Target, an ASCH domain-containing protein from Nostocales: MIFSFSLTNKLSEQLNKPNPLLTGAKTVTRRNWSEKHAQQIVCAYQKGNGTHQAWSNMPYVKGAYRMGFVSLTSVPVFEKLANMPEEDVLAEGGLWASKQEFIEFIKMTPNDFVWVVRFKFFN

Starting design, a 66-residue minibinder: MPPSSARLSRLSRRQRRALEAFLRENPTAALSPRERRREMRRARRRGNRAEYRRIRRSPKTIINYL

Computed backbone of the complex, before any changes:
């Protein structure tokens, strides 16, 4: 499976900060997946297949390249954004001042649910 | 601490610029379900089947790129 980090890349570049995926500071991502897609990732993890490709964008985008890999460190869980721990702002890459700012940035609400994916990046 | 003008904005200028740059590459990522349906209908009316299918299959939220 493929994980795109194009917005992490653009945001860290715009903020003139080290890319938190590449530094290893980013250890969690949140995804708005269909139930079918999420179950494919969950089932793969439960079978011991927790490593996925990390890409600079979707592969059909001009100039996209594989940045490396992400290995899941736990099974993905479906959680309300309001329940995101404040320390996860740093684990998401530390590109926001608060959980509220993160939720506003992604144009979602505290009442929305997302799949929480914990991982370690390597290349 | 007293509020600053930067605290009056929900997003910083650099954050907005990053979103703007991202959306130029992923123009459907910010669409609501209603807006997405509207753009799919527009592509169908123009006979643009490739654009219709691209919108149908594209991620619908910004979060999927973080």
């Amino acid at each position: 499976m493929i994980f795109s980090f194009s917005l992490t890349n653009k945001l860290s570049e715009q903020l003139n900060k080290p890319n938190p995926l590449l530094t290893g500071a980013k250890t969690v991502t949140r995804r708005n997946w269909s139930e079918k897609h999420a179950q494919q990732i969950v089932c793969a993890y439960q079978k011991g297949n927790g490593t996925h490709q990390a890409w600079s964008n979707m592969p059909y985008v001009k100039g996209a390249y594989r940045m490396g890999f992400v290995s899941l460190t736990s099974v993905p869980v479906f959680e309300k954004l309001a329940n995101m721990p404040e320390e996860d702002v740093l684990a998401e890459g530390g590109l926001w001042a608060s959980k509220q700012e993160f939720i506003e940035f992604i144009k979602m609400t505290p009442n929305d649910f997302v799949w929480v994916v914990r991982f370690k990046f390597f290349n | 601490m007293p509020p600053s003008s930067a605290r009056l904005s929900r997003l910083s200028r650099r954050q907005r610029r990053a979103l703007e740059a991202f959306l130029r590459e992923n123009p459907t990522a910010a669409l609501s379900p209603r807006e997405r349906r509207r753009e799919m209908r527009r592509a169908r009316r123009r006979g643009n089947r490739a654009e219709y299918r691209r919108i149908r299959r594209s991620p619908k939220t910004i979060i999927n790129y973080l």

The binder met the target in two places. Its first helix lay against the target's Leu7, Lys10, Leu11, Gln14 and Phe105, while its C-terminal tail ran past Arg31 and Asn32 and ended among Leu7, Thr8, Trp96 and Phe105. The structures and outcomes described here were all computed, so they are plausible predictions that no measurement has verified.

The first candidate, N64W, was predicted to hurt binding. In the tail, Asn64 had hydrogen-bonded to the backbone of the target's Asn32. Tryptophan kept the main-chain bond to Arg31 and reached Trp33 and His37, but lost the Asn32 bond. The added surface apparently did not make up for a small, well-placed polar group.

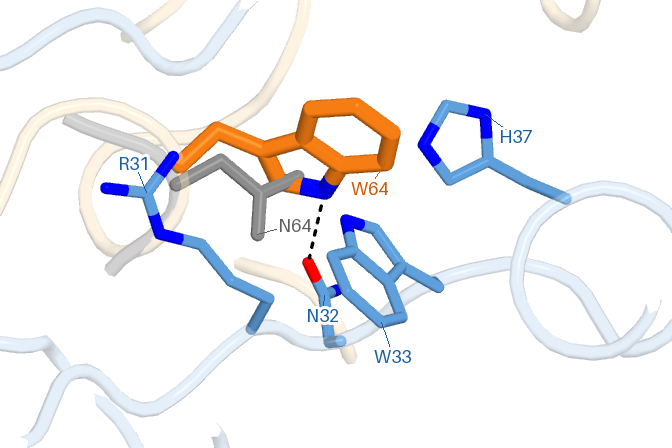
N64W beside the target's Arg31, Asn32, Trp33 and His37, with the old side chain gray, the new one orange and target residues blue. In every panel, a dashed line is a polar contact in that particular model; the description keeps to bonds found in a majority of the models.

T61Y was expected to come out about level with the parent. Threonine and tyrosine both rested against the target's Asn32, and the ring found no new partner, which suggests that this tail position had room for bulk but little use for it.

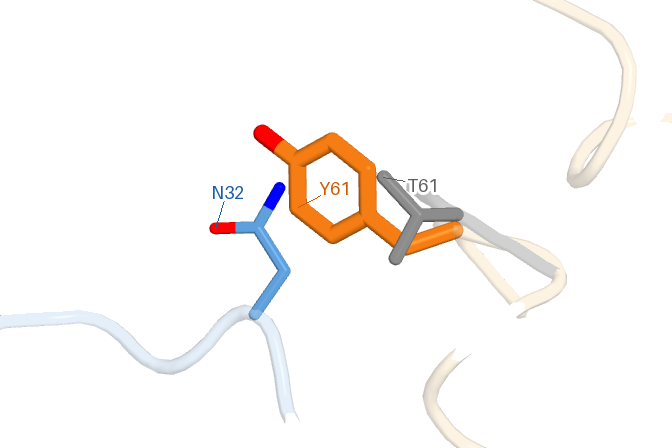
T61Y beside the target's Asn32.

Following L11M and R17E, the modelled complex was less stable. The binder's Leu11, just ahead of the first helix, had leaned on the target's Phe105, whereas methionine only grazed Leu15, Lys17 and Leu95. Glu17, in the helix, added a hydrogen bond to the target's Gln14. The lost hydrophobic contact was a plausible cause, though neither substitution was tried alone.

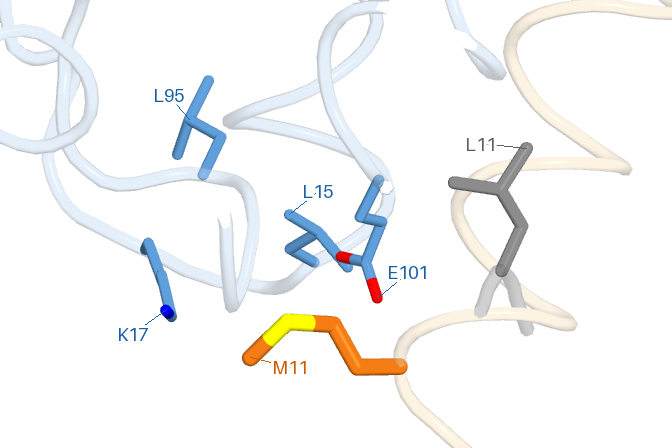
L11M, with the old binder laid onto the new pose, near the target's Leu15, Lys17, Leu95 and Glu101.

Once R14P was made, the predicted interaction was essentially preserved. Proline gave up the arginine's hydrogen bond to the backbone of the target's Gln14 but still touched Gln14 and Leu15. That bond therefore looked dispensable, and proline is often tolerated near the start of a helix.

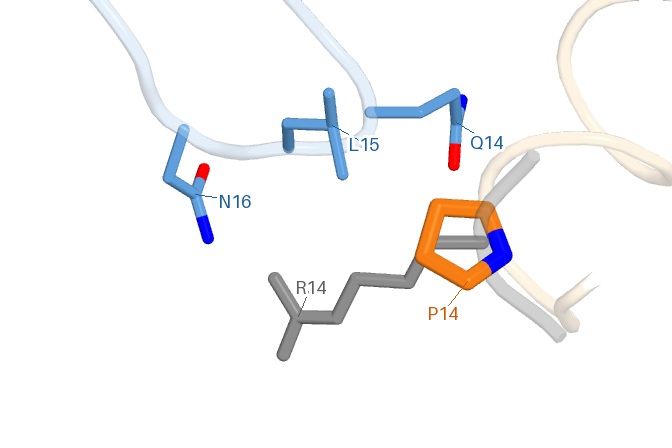
R14P beside the target's Gln14, Leu15 and Asn16.

F22N with I62Q was predicted to hurt binding badly, and the candidate could not be placed reliably on the target. Phe22 in the helix had covered the target's Leu7 and Lys10, and Ile62 in the tail had lain against Ile106 and Lys107. Polar amides probably suited these largely nonpolar contacts poorly, but the blame could not be divided.

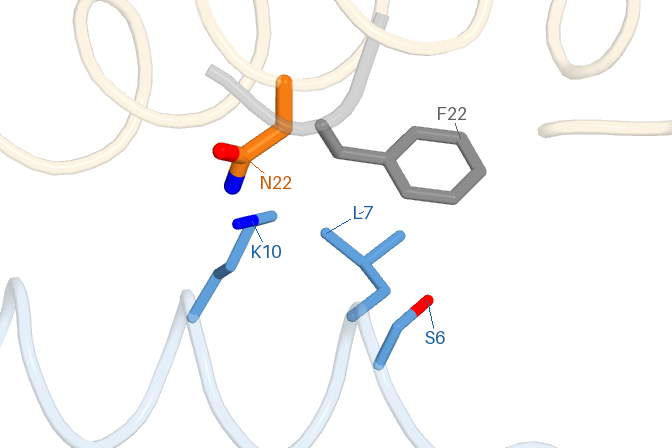
F22N, laid onto the parent's pose, near the target's Ser6, Leu7 and Lys10.

L66F was expected to fall far behind the parent, and its binding mode was uncertain. The terminal leucine had nestled among the target's Leu7, Thr8, Trp96 and Phe105 while its backbone bonded to Thr29 and Arg31. Phenylalanine is hydrophobic too, so the likely problem was fitting a larger, rigid ring into that space.

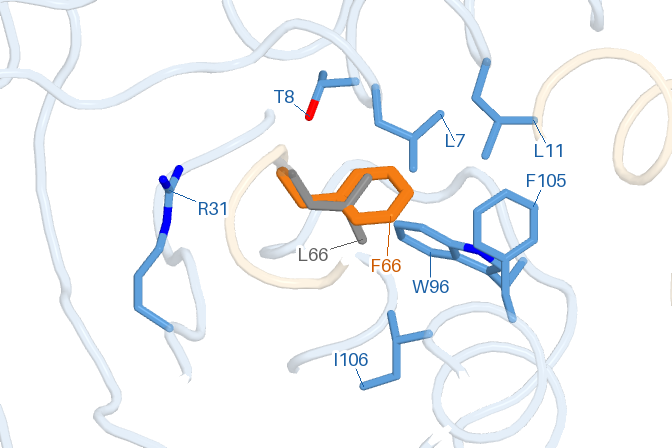
L66F among the target's Leu7, Thr8, Arg31, Trp96 and Phe105.

With R10L and Q15S, the computed complex was less stable. Leu10, ahead of the helix, made more contact with the target's Gln100, Glu101 and Glu104 than arginine had. In the helix, however, Ser15 kept only the contact with Phe105, losing the glutamine's hydrogen bonds to Glu101 and the Leu95 backbone. Serine was probably too short, although removing a positive charge near two glutamates may also have mattered.

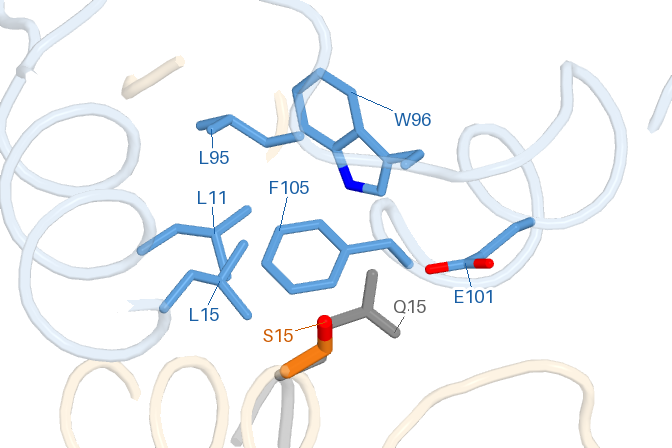
Q15S near the target's Leu11, Leu95, Glu101 and Phe105.

Y65L severely undermined the predicted interaction, leaving no trustworthy docked structure. Tyr65 had touched the target's Ser4, and its backbone had paired with that of Ser6, Leu7 and Thr8. Leucine can offer the same backbone groups, so the contacts did not fully explain the loss; perhaps a branched, purely nonpolar side chain supported this arrangement poorly.

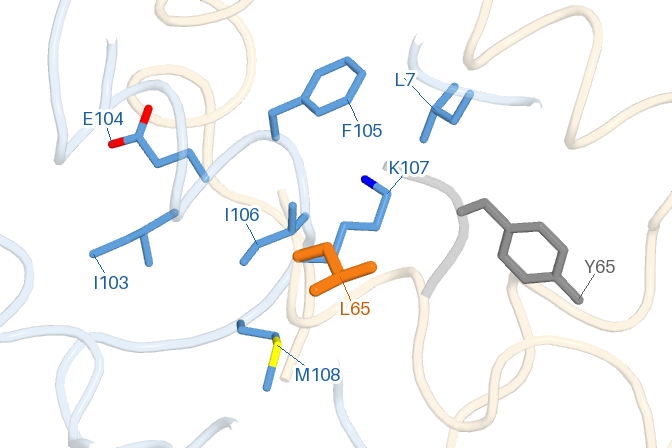
Y65L, laid onto the parent's pose, with the target's Leu7, Phe105, Ile106 and Lys107.

L11M together with E25Q was predicted to weaken binding greatly. This time methionine stayed against the target's Phe105. In the helix, Gln25 replaced the glutamate's salt bridge to the target's Lys10 with a neutral hydrogen bond, and the bond to Asn57 disappeared. These modest changes did not readily account for so large a drop.

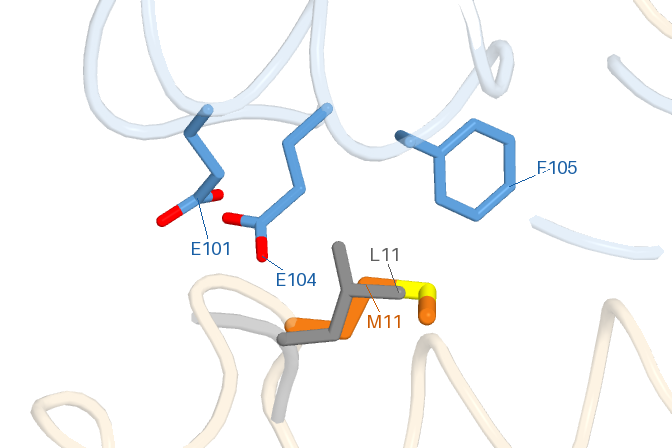
L11M beside the target's Glu101, Glu104 and Phe105.

R17N was expected to finish roughly even with the parent. Asparagine kept the contact with the target's Gln14 and added a hydrogen bond to it. Elsewhere, the binder's Glu25, Asn26 and Pro59 picked up Val61, Asn57 and Met58, while some other packing was lost. A new hydrogen bond was evidently no guarantee of a gain.

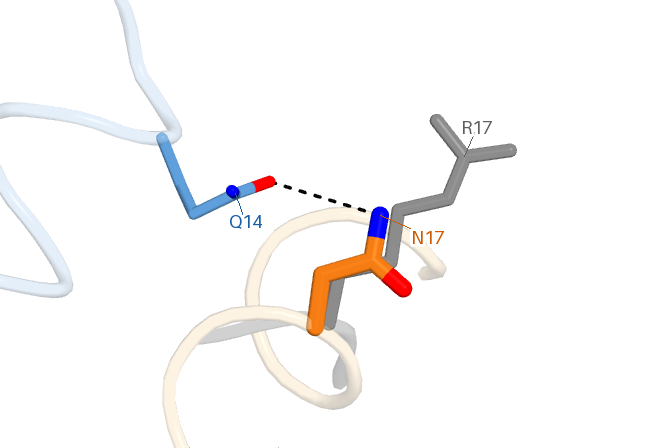
R17N beside the target's Gln14.

After R10H and L11M, the modelled complex was less stable. Histidine, like arginine, only brushed the target's Glu101 and Glu104, and methionine still met Phe105, so the contacts offered no explanation. Every candidate containing L11M had fallen behind, which cast suspicion on the more flexible methionine without isolating it.

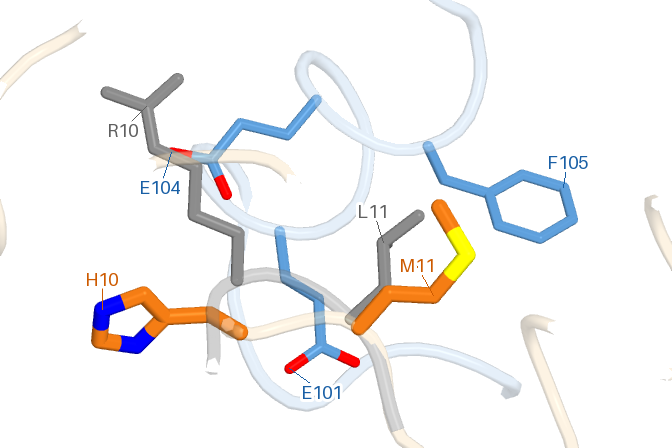
L11M and R10H near the target's Glu101, Glu104 and Phe105.

Once L11Y and L66Y were made, the predicted interaction was much weaker and the binder's placement was in doubt. Both leucines had touched the target's Phe105. Given the result with L66F, an aromatic ring at the terminus may have been enough to cause this, so little could be concluded about Tyr11.

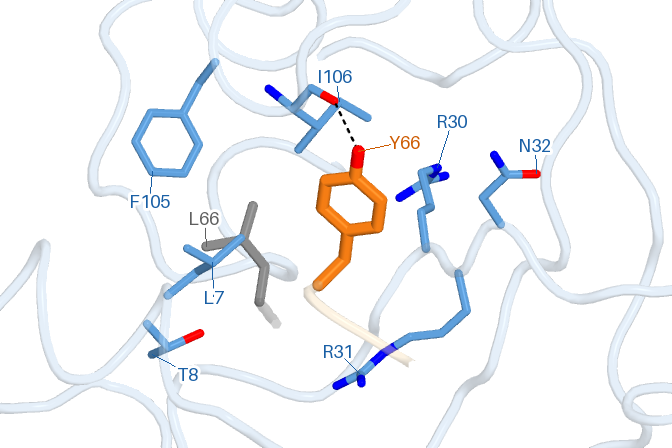
L66Y among the target's Leu7, Thr8, Arg31, Phe105 and Ile106.

R57I was predicted to help binding, and this candidate became the parent. Arg57, in the third helix, had no lasting contact with the target, whereas isoleucine settled against Tyr60, as did the binder's Arg54. The binder's Glu25 and Asn26 also gained contacts with Val61 and Asn57, but those had appeared with R17N to no benefit. The likelier source of the gain was a compact hydrophobic side chain covering the tyrosine ring.

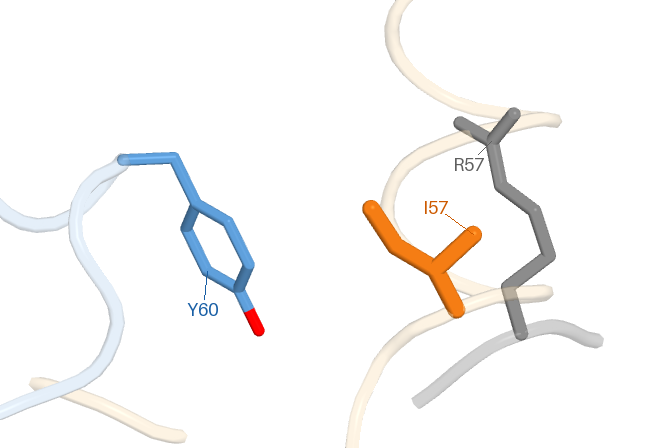
R57I beside the target's Tyr60.

Q15L with Y65Q was expected to trail the new parent. Leu15 made broader contact with the target's Leu11, Leu15 and Trp96 but could not hydrogen-bond to Glu101. Gln65 retained the backbone pairing and added hydrogen bonds to the target's Ser4 and Ser6, so tyrosine was not essential for that pairing. The missing Glu101 bond echoed Q15S, though either substitution could have been responsible.

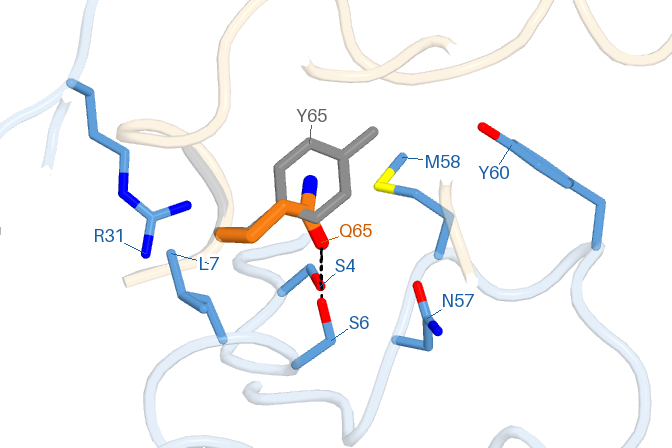
Y65Q near the target's Ser4, Ser6, Leu7 and Met58.

Following E25Q and T61S, the computed complex was more stable, and both were carried forward. Gln25 gave up the salt bridge but hydrogen-bonded to both Lys10 and Asn57 of the target and stayed against Val61. Ser61 sat closer to Asn32 than threonine had in this parent, and the binder's Tyr65 gained contacts with Ser4 and Met58. Neither substitution could be credited alone. E25Q had fared badly alongside L11M in the earlier parent, where the Asn57 bond was lost, so its surroundings appeared to matter.

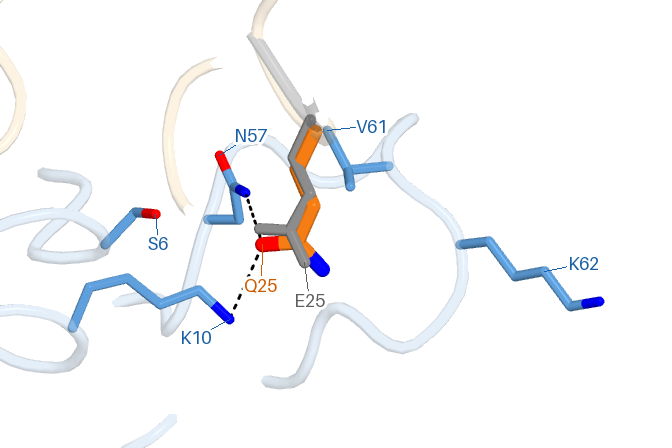
E25Q near the target's Ser6, Lys10, Asn57 and Val61.

Q15P sharply undermined the predicted interaction. Proline touched the target's Leu11, Leu15 and Phe105 but lost the Glu101 hydrogen bond, and the binder's Leu11, Arg17 and Ala21 lost contacts with Phe105, Gln14 and Lys10, respectively. Every replacement of Gln15 had forfeited that bond, and proline may additionally have shifted the helix.

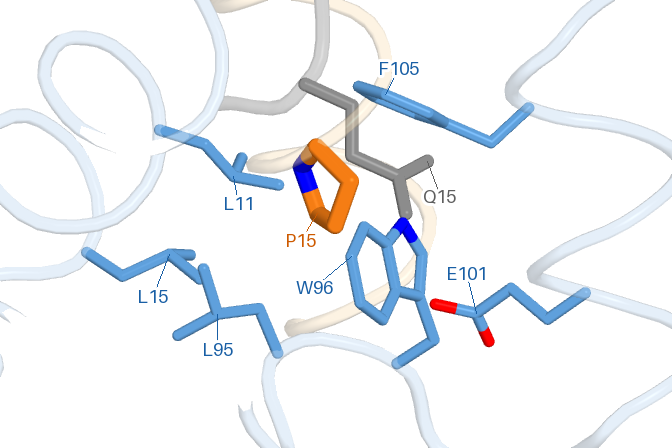
Q15P near the target's Leu11, Leu15, Glu101 and Phe105.

The best design overall thus carried R57I, E25Q and T61S. It was predicted to bind better than the starting design, with a confidently modelled interface.

Final design: MPPSSARLSRLSRRQRRALEAFLRQNPTAALSPRERRREMRRARRRGNRAEYRRIRISPKSIINYL

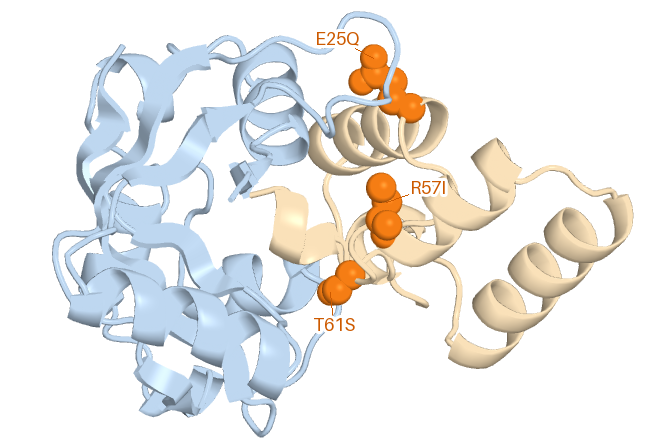
The whole final complex, with the target pale blue, the binder pale orange and side chains that differ from the start as orange spheres.

Taken together, the predictions favored a tail held by backbone hydrogen bonds to the target's Ser6 through Thr8, Thr29 and Arg31. Within that tail they favored leucine at position 66, tyrosine at 65 and a small amide at 64, with the isoleucines at 62 and 63 against the target's Ile106. Around the first helix, the preferred binder kept Leu11, Leu19 and Phe22 over the target's Phe105 and Leu7, Gln15 to reach Glu101, and a polar residue at 25 able to bond to both Lys10 and Asn57. A hydrophobic side chain at 57, facing the target's Tyr60, gave the one gain traceable to a single substitution.

Binder positions 14, 17 and 61 looked more forgiving. The predictions argued against aromatic rings at 66, tryptophan at 64, leucine at 65 and proline at 15. Less firmly, because they were only tried in pairs, they disfavored other replacements of Gln15, methionine at 11, and polar residues at 22 and 62 together.